Minibinder design against the methionine sulfoxide reductase MsrA

The target was peptide methionine sulfoxide reductase MsrA from Bacteroidota.

Target sequence: MTKFNVLTEGESRVILGKGTESPGTSEFTASEENGTYVCKQCNQALYTSDSKFNSHCGWPSFDDEIDNSVTRVQDADGRRTEIVCSNCKGHLGHVFEGEMMTKKNIRHCVNGISMNFIDGGNELPAVIKEEQKDLSKFETATFGAGCFWCVEVLFQKLKGVESVESGYAGGKLKNPTYKMVCQGNTGSVEVTQIVFDPSIITYEKLADILFHVHDPTTLNQQGADKGTQYRSVIFYHSEEQKASAEKVLKEIDASNLWSNPIITAIEPINNYSKAEDYHQDYYNNNKSTNGYCNAVIGPKVAKFQLKYKNLIKE

Starting binder sequence: QNILDEFFDKHGRPSPEFLREEEYILENEHEFMENGEDQELFYFYLQVMRLARQGMTPEEIDRYIF

Structure prediction before any mutation:
């Protein structure tokens, strides 16, 4: 149970929504006060005033972080490196290297609204930690079923699914980019990797759902998406999963749910890598402004919720 | 059973209830655009009706949307 500090709407836009504070608006930008900058959401100490410097960029700047307090994450476009609080994952800003503004040659450009300042004479507030679930009880499934934006959002909604990640698998090129995969010549498949609690939802049930939510009868194609990256495939993580996938495939094929034979490949998991951060949770992040999300994915989401309402998270 | 069975009569045509729901939705579009789940249902119903007007059966429509 998480009891992080309550955020205002403006704080939430930046810390949770990855927004950027207007330049020059933070009281911390020009501050020279001695003390410690802590995460607004969880109170973890992030920076000391000793590392603060004037970059003239309009945001608070630091050339070093408190050990292990900040995690670096690549932006969707690969051009900048996001920094987040290592404890709560709240957005802080971006880090730049090579500008030579200080001897350390590093600049953390941080949203002031993401931090509170603790004067050097005062005690640091207690860090608020979220209890981490025991991952040993979870199982992983990896499916290819066309555009991973479409598949991601459906499986995210199921009770017992802990997380869903969009990625690439099955090709020979290590850590391919989306652009490389889209050329259709890497062998890599757009996949959804599902971490789930098998005591709540079984692997067989996930596989059964998979066969109901995409066309498993078209070679290297899913609807209008053509290419080997869109092929129907189950990448199994164990011999038990292989046997379960084969069983479900036979049952679905025998049921005549699909008018053509099922051609889904069942292969061992191979060469998985996470897709770029901007692909993750794509539908939920883009549905208000993206026509494809509205016209193509939205109907699939509505249908899924109607069909599987007993299995949907509250 | 097909989740669309409630929306079609026994001849495969949109039921009177579904047609009334579609008319209501189109007349009140702005209300559906204010809520993400209502917006998803709006586009879902529009797609079902478009495909039905093209002559698709409920079974074909069901498979097509995914």
């Amino acid at each position: 149970m998480t009891k992080f500090n309550v955020l205002t709407e403006g704080e939430s836009r930046v810390i949770l929504g990855k927004g950027t504070e207007s330049p020059g608006t933070s009281e911390f930008t020009a501050s020279e006060e001695n003390g410690t900058y802590v995460c607004k959401q969880c109170n973890q100490a992030l920076y000391t005033s000793d590392s603060k410097f004037n970059s003239h960029c309009g945001w608070p700047s630091f050339d070093d972080e408190i050990d292990n307090s900040v995690t670096r994450v690549q932006d969707a476009d690969g051009r900048r490196t996001e920094i987040v609080c290592s404890n709560c994952k709240g957005h802080l800003g971006h880090v730049f290297e090579g500008e030579m503004m200080t001897k350390k040659n590093i600049r953390h450009c941080v949203n002031g609204i993401s931090m509170n300042f603790i004067d050097g004479g005062n005690e640091l507030p207690a860090v608020i930690k979220e209890e981490q679930k025991d991952l040993s009880k979870f199982e992983t499934a990896t499916f290819g079923a066309g555009c991973f934006w479409c598949v991601e959002v459906l499986f995210q909604k199921l009770k017992g699914v802990e997380s869903v990640e969009s990625g690439y698998a099955g090709g020979k090129l290590k850590n391919p980019t989306y652009k490389m995969v889209c050329q259709g010549n890497t062998g890599s498949v757009e996949v959804t990797q599902i971490v789930f609690d098998p005591s709540i939802i079984t692997y067989e049930k996930l596989a059964d759902i998979l066969f109901h939510v995409h066309d498993p009868t078209t070679l290297n194609q899913q609807g209008a998406d053509k290419g080997t990256q869109y092929r129907s495939v189950i990448f199994y993580h164990s011999e038990e999963q292989k046997a379960s996938a084969e069983k479900v495939l036979k049952e679905i094929d025998a049921s005549n749910l699909w008018s053509n034979p099922i051609i889904t490949a069942i292969e061992p998991i191979n060469n998985y890598s996470k897709a770029e951060d901007y692909h993750q949770d794509y539908y939920n992040n883009n549905k208000s402004t993206n026509g494809y999300c509205n016209a193509v994915i939205g109907p699939k989401v509505a249908k899924f919720q109607l069909k599987y309402k007993n299995l949907i998270k509250e | 059973q097909n989740i669309l069975d409630e929306f079609f009569d026994k001849h495969g045509r949109p039921s009177p209830e579904f047609l009334r729901e579609e008319e209501y939705i189109l007349e009140n579009e702005h209300e559906f655009m204010e809520n993400g789940e209502d917006q998803e249902l709006f586009y879902f119903y529009l797609q079902v009706m478009r495909l039905a007007r093209q002559g698709m059966t409920p079974e074909e429509i069901d498979r097509y949307i995914f």

All structures here were predicted, and every outcome rests on a computed assessment of their interfaces rather than on measured binding.

The first mutant carried E6P and F66I, and it scored above the starting design. The binder's C-terminal F66 had lain against target residues L154, V213, K300, K303 and F304. The smaller isoleucine kept V213 and otherwise moved to H214, D215 and W258, while the binder's E40 gained a hydrogen bond to the target's Q305. Position 6, in a loop, made no lasting target contact with either side chain. The repositioned terminus is the likelier explanation, although the mutations were not separated. Both were carried forward.

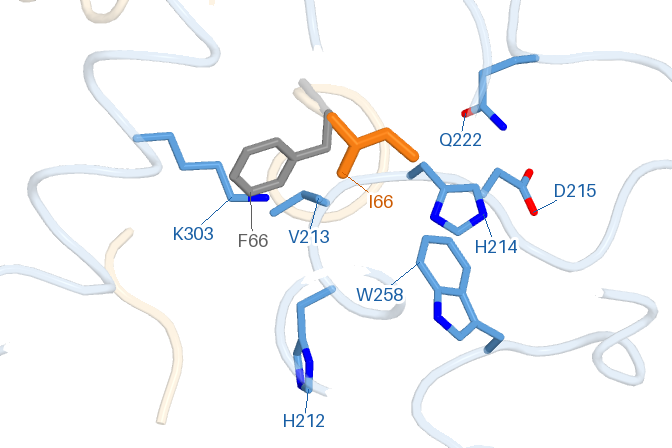
F66I near target residues V213, H214, D215 and W258, with the old side chain in gray, the new one in orange and the target's residues in blue. The close-ups each come from a single predicted structure, whose polar contacts are dashed; the text counts only contacts that most of the models share.

With I3F, Q39H, Y43M and I66F, the calculation disfavored the next mutant relative to the best design so far. The binder's loop residue I3 had rested against the target's K303, L306 and K307. On the binder's second helix, Q39 had hydrogen-bonded to target N294, and Y43 had covered N294 and P299. The mutant could not be placed reliably, so the loss could not be traced to any one change.

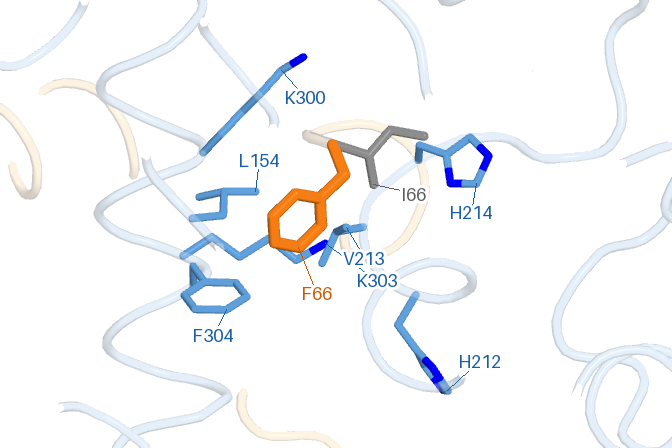
I66F with target residues L154, V213, K300, K303 and F304.

L41Q together with F44I scored far below the best design so far. Both sit on the binder's second helix, where L41 only grazed the target's A302 but F44 spread across P299, A302, K303 and L306. No trustworthy placement emerged. A beta-branched isoleucine may fit that nonpolar patch poorly, or the polar glutamine may have unsettled the binder's own packing.

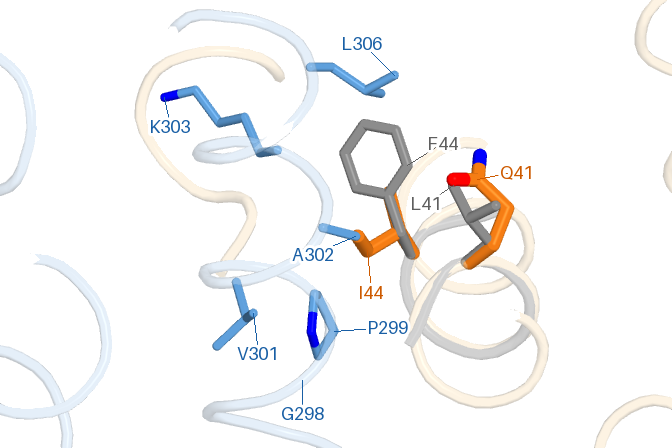
F44I and L41Q laid onto the earlier design's pose, near target residues P299, A302, K303 and L306.

The pair I3T and E40W was predicted to destabilize the complex severely. The binder's E40 had hydrogen-bonded to target Y283 and Q305, formed a salt bridge with K287 and fitted against G298 and V301. Tryptophan is much bulkier and has no carboxylate, while threonine offers less nonpolar surface than I3 had presented to target L306. Either could have mattered, and the model left the mutant's position uncertain.

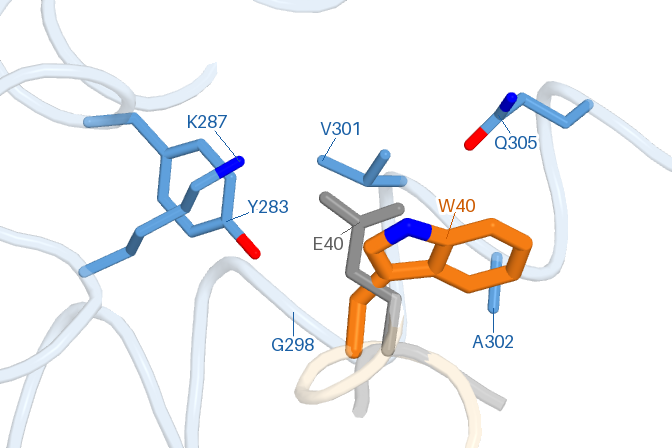
E40W among target residues Y283, K287, G298, V301 and Q305.

A mutant combining Y43T, I65E and I66D was expected to be a much weaker binder. The binder's I65 had nestled against the target's P299, K300 and K303, with I66 beside H214, D215 and W258. No dependable complex was predicted. Acids might seem suited to nearby lysines, but these probably sacrificed nonpolar contact, and the aspartate may have been repelled by target D215. Threonine also removed the ring that had covered P299.

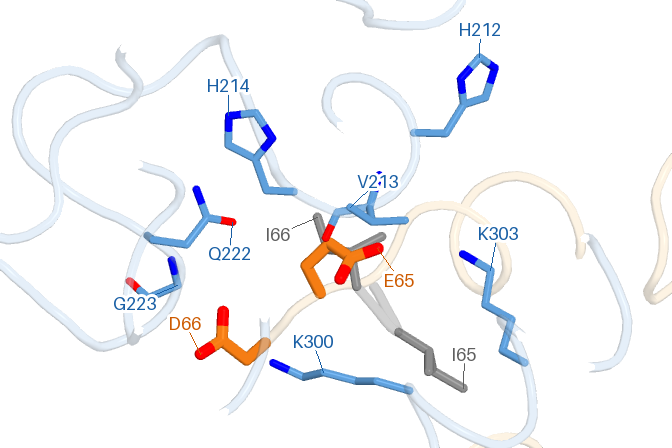
I66D and I65E laid onto the earlier design's pose, near target residues V213, H214, K300 and K303.

L26I, Q39R, E40D and F44L together scored below the best design so far. The shorter D40 kept its hydrogen bond to the target's Y283 but lost Q305 and the K287 salt bridge. The binder's L44 retained target P299, A302 and K303 without reaching L306, and R39 exchanged the hydrogen bond to N294 for one to the K287 backbone. Position 26, on the binder's first helix, stayed out of the interface. The aspartate's reduced reach is a plausible cause, though it was not isolated.

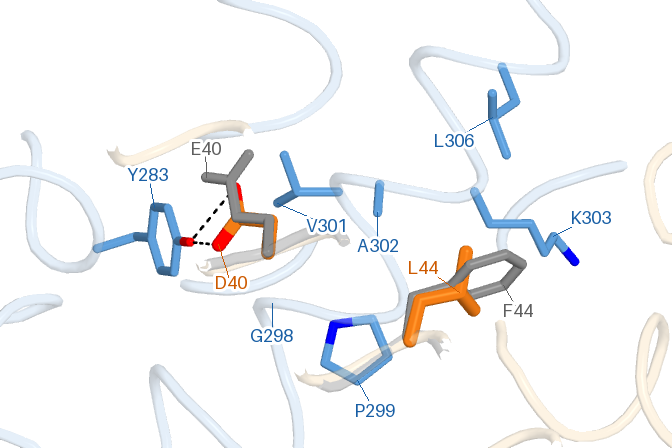
E40D and F44L with target residues Y283, P299, V301, A302 and L306.

The set I3P, Y43F, F44L and Q47L was favored by the calculation over the best design so far. The binder's P3 kept the same target partners as isoleucine, and F43 still covered N294 and P299. L44 made a smaller footprint, on P299 and A302, while L47 replaced a polar amide against P299. Elsewhere, the binder's Q39 gained a hydrogen bond to the K287 backbone and I66 lost V213. A more hydrophobic helix face around the target's proline may explain the gain, but no single mutation can be credited. All four were kept.

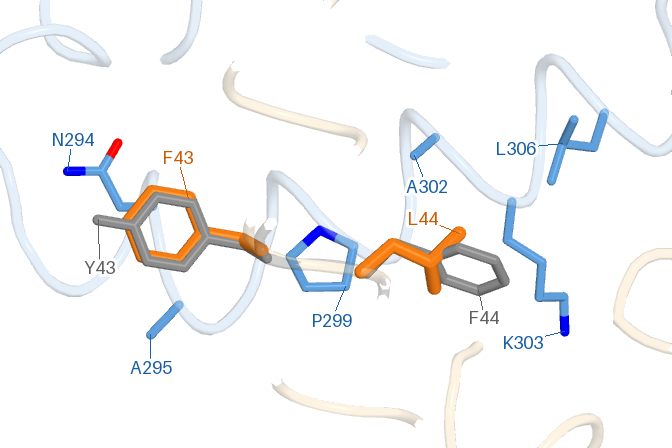
F44L and Y43F near target residues N294, P299, A302, K303 and L306.

Making Q39R, L44F and I66F on this new background gave a mutant expected to be a weaker binder. R39 lost the glutamine's hydrogen bonds to the target. F44 regained target K303 and L306, and F66 returned to the site by L154 and F304, leaving H214, D215 and W258. Meanwhile the binder lost P3's contact with K307, the E40 salt bridge to K287 and the I65 backbone hydrogen bond to K303. The larger rings may have shifted the binder at the expense of these interactions.

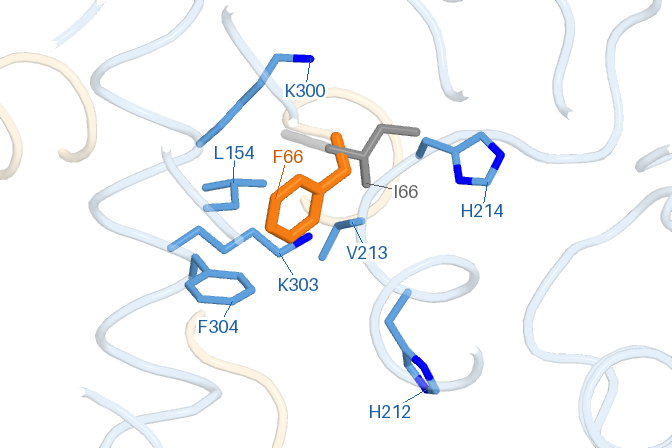
I66F beside target residues L154, V213, K300, K303 and F304.

E22Y with Q39R was predicted to stabilize the complex relative to the best design so far. The contacts do not explain this. Position 22, on the binder's first helix, had no persistent target partner before or after, and R39 merely brushed target K287, S288 and N294, where glutamine had made hydrogen bonds. Those bonds were evidently dispensable here, which suggests that the preceding mutant suffered mainly from its phenylalanines. Both mutations were retained.

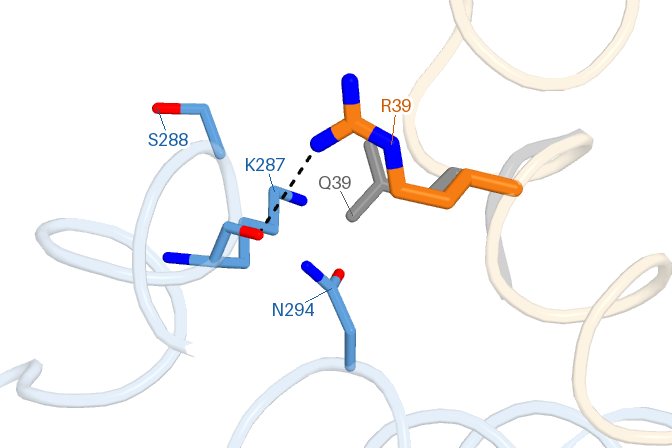
Q39R near target residues K287, S288 and N294.

The double mutant P3F and I66F scored far below the best design so far. The binder's P3 had touched target K303, L306 and K307, but F3 reached only K303, and the binder's F7 also lost L306. F66 this time kept the isoleucine's partners, including the backbone hydrogen bond to K300. The visible damage therefore lay at the binder's N-terminus, where a large ring may have disturbed the loop's fit.

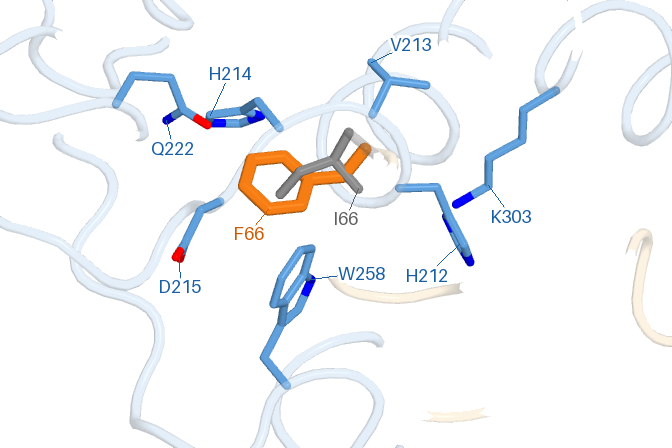
I66F with target residues H214, D215, W258 and K303.

The calculation also disfavored F43Y combined with I66F. The binder's Y43 covered target N294 and P299 just as phenylalanine had, and F66 kept the existing contacts while adding V213. The contacts alone give no reason for the decline. The tyrosine hydroxyl found no hydrogen-bond partner on the target and may have been costly to bury, or the terminal ring may have fitted less snugly.

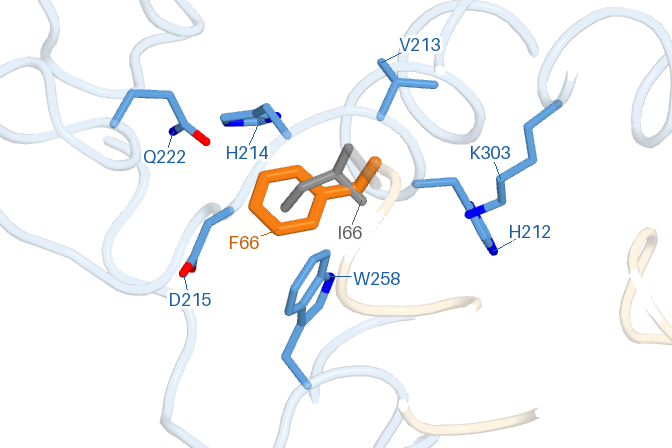
I66F among target residues V213, H214, D215 and W258.

D5L, L46V and E60Q produced a mutant expected to be a stronger binder than the best design so far. These positions lie in the binder's N-terminal loop, second helix and third helix, respectively, and none touched the target consistently before or after. Removing negative charges or adjusting the binder's own packing might have helped indirectly, but the interface offers no explanation. All three were carried forward.

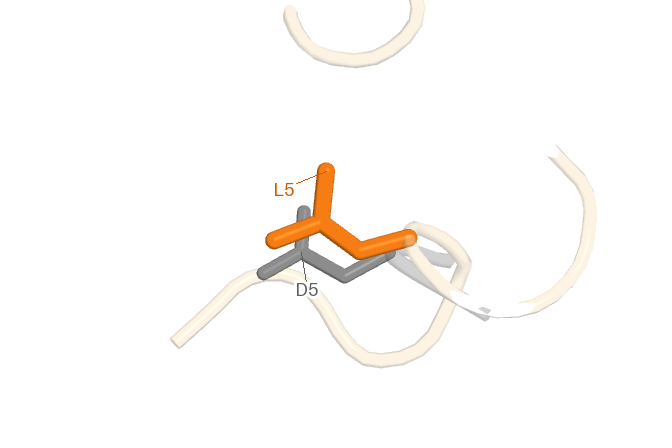
D5L, with no target residue close enough to be drawn.

Introducing P3E and L44D was predicted to destabilize the complex greatly. The binder's P3 had lain along target K303, L306 and K307, and L44 against P299, A302 and K303. The mutant had no convincing docked arrangement. Burying a carboxylate against proline and alanine is probably expensive, and the neighboring lysines apparently could not compensate.

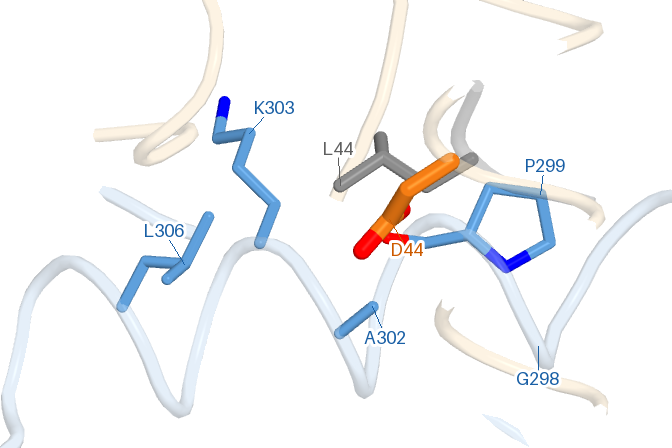
L44D laid onto the earlier design's pose, near target residues P299, A302, K303 and L306.

The mutant bearing L47F, R63L and I66V scored below the best design so far. F47 still met the target's P299. On the binder's third helix, R63 had only skimmed target L257, whereas leucine settled against L257 and W258. V66 gained target V213 but lost D215. The added hydrophobic contact was not enough, perhaps because valine filled the terminal site less well or phenylalanine crowded P299.

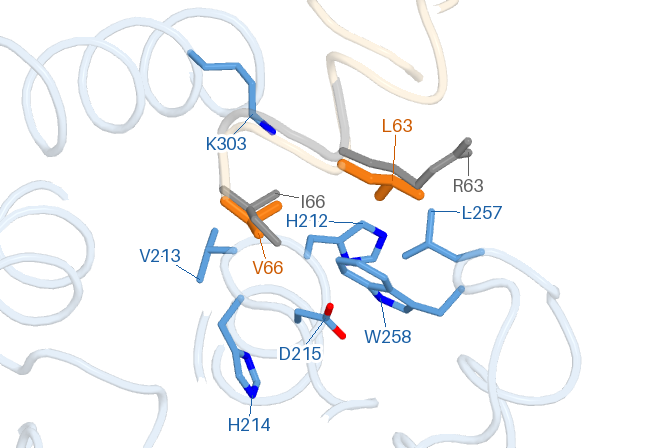
I66V and R63L near target residues V213, H214, L257 and W258.

E40D, F43M and I66F together were disfavored relative to the best design so far. D40 preserved the glutamate's contacts with target Y283, G298 and V301, and M43 added A295 to N294 and P299. F66, however, touched only V213, giving up H214, D215, W258 and the backbone hydrogen bond to K300. The binder's L4 and I65 also lost interactions with K303, although R39 gained S288. A loosened C-terminus seems the likeliest cause.

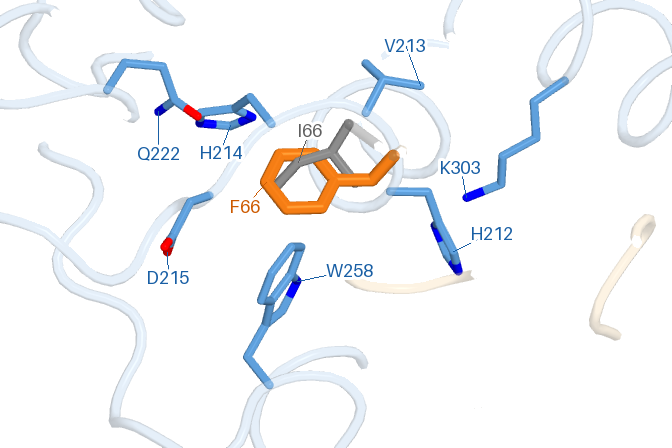
I66F with target residues V213, H214, D215 and W258.

With E40K, L44K and D62G, the mutant was expected to be a far weaker binder. The binder's D62, on the third helix, had formed a salt bridge and a backbone hydrogen bond with target K303. E40 had hydrogen-bonded to Y283, and L44 had covered P299 and A302. The prediction could not settle on a placement. Removing acids and adding lysines probably created repulsion against this lysine-rich surface, besides costing nonpolar contact.

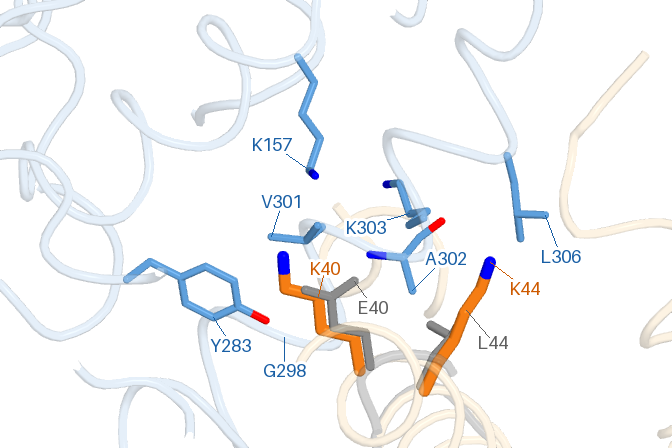
E40K and L44K laid onto the earlier design's pose, near target residues Y283, V301, A302 and K303.

The best design overall was the one completed by D5L, L46V and E60Q, which also carried I3P, E6P, E22Y, Q39R, Y43F, F44L, Q47L and F66I. It scored far above the start, and its interface was predicted with confidence.

Final binder sequence: QNPLLPFFDKHGRPSPEFLREYEYILENEHEFMENGEDRELFFLYVLVMRLARQGMTPEQIDRYII

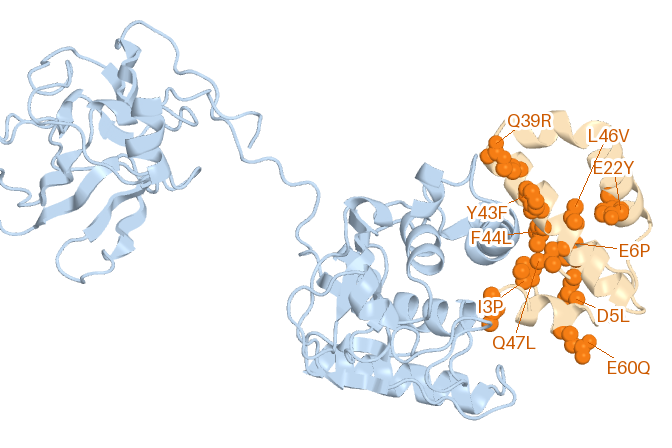
The whole final complex, with the target in pale blue, the binder in pale orange and side chains that differ from the start as orange spheres.

The predictions favor a binder that surrounds the target's P299 and neighboring A302 with hydrophobic side chains, here F43, L44 and L47. Acidic residues flank this patch, with the binder's E40 hydrogen-bonding to target Y283 and D62 pairing with K303. At the binder's N-terminus, a compact nonpolar P3, supported by L4 and F7, covers the target's K303, L306 and K307. At its C-terminus, the aliphatic I65 and I66 span the surface from P299 to H214, D215 and W258, while their backbones hydrogen-bond to K303 and K300.

The calculations argue against charges at binder positions 3, 44, 65 and 66, against phenylalanine at 3 or 66, and against replacing E40, even with aspartate. Because mutations always came in groups, these preferences remain inferences, and some predicted gains involved positions with no lasting target contact.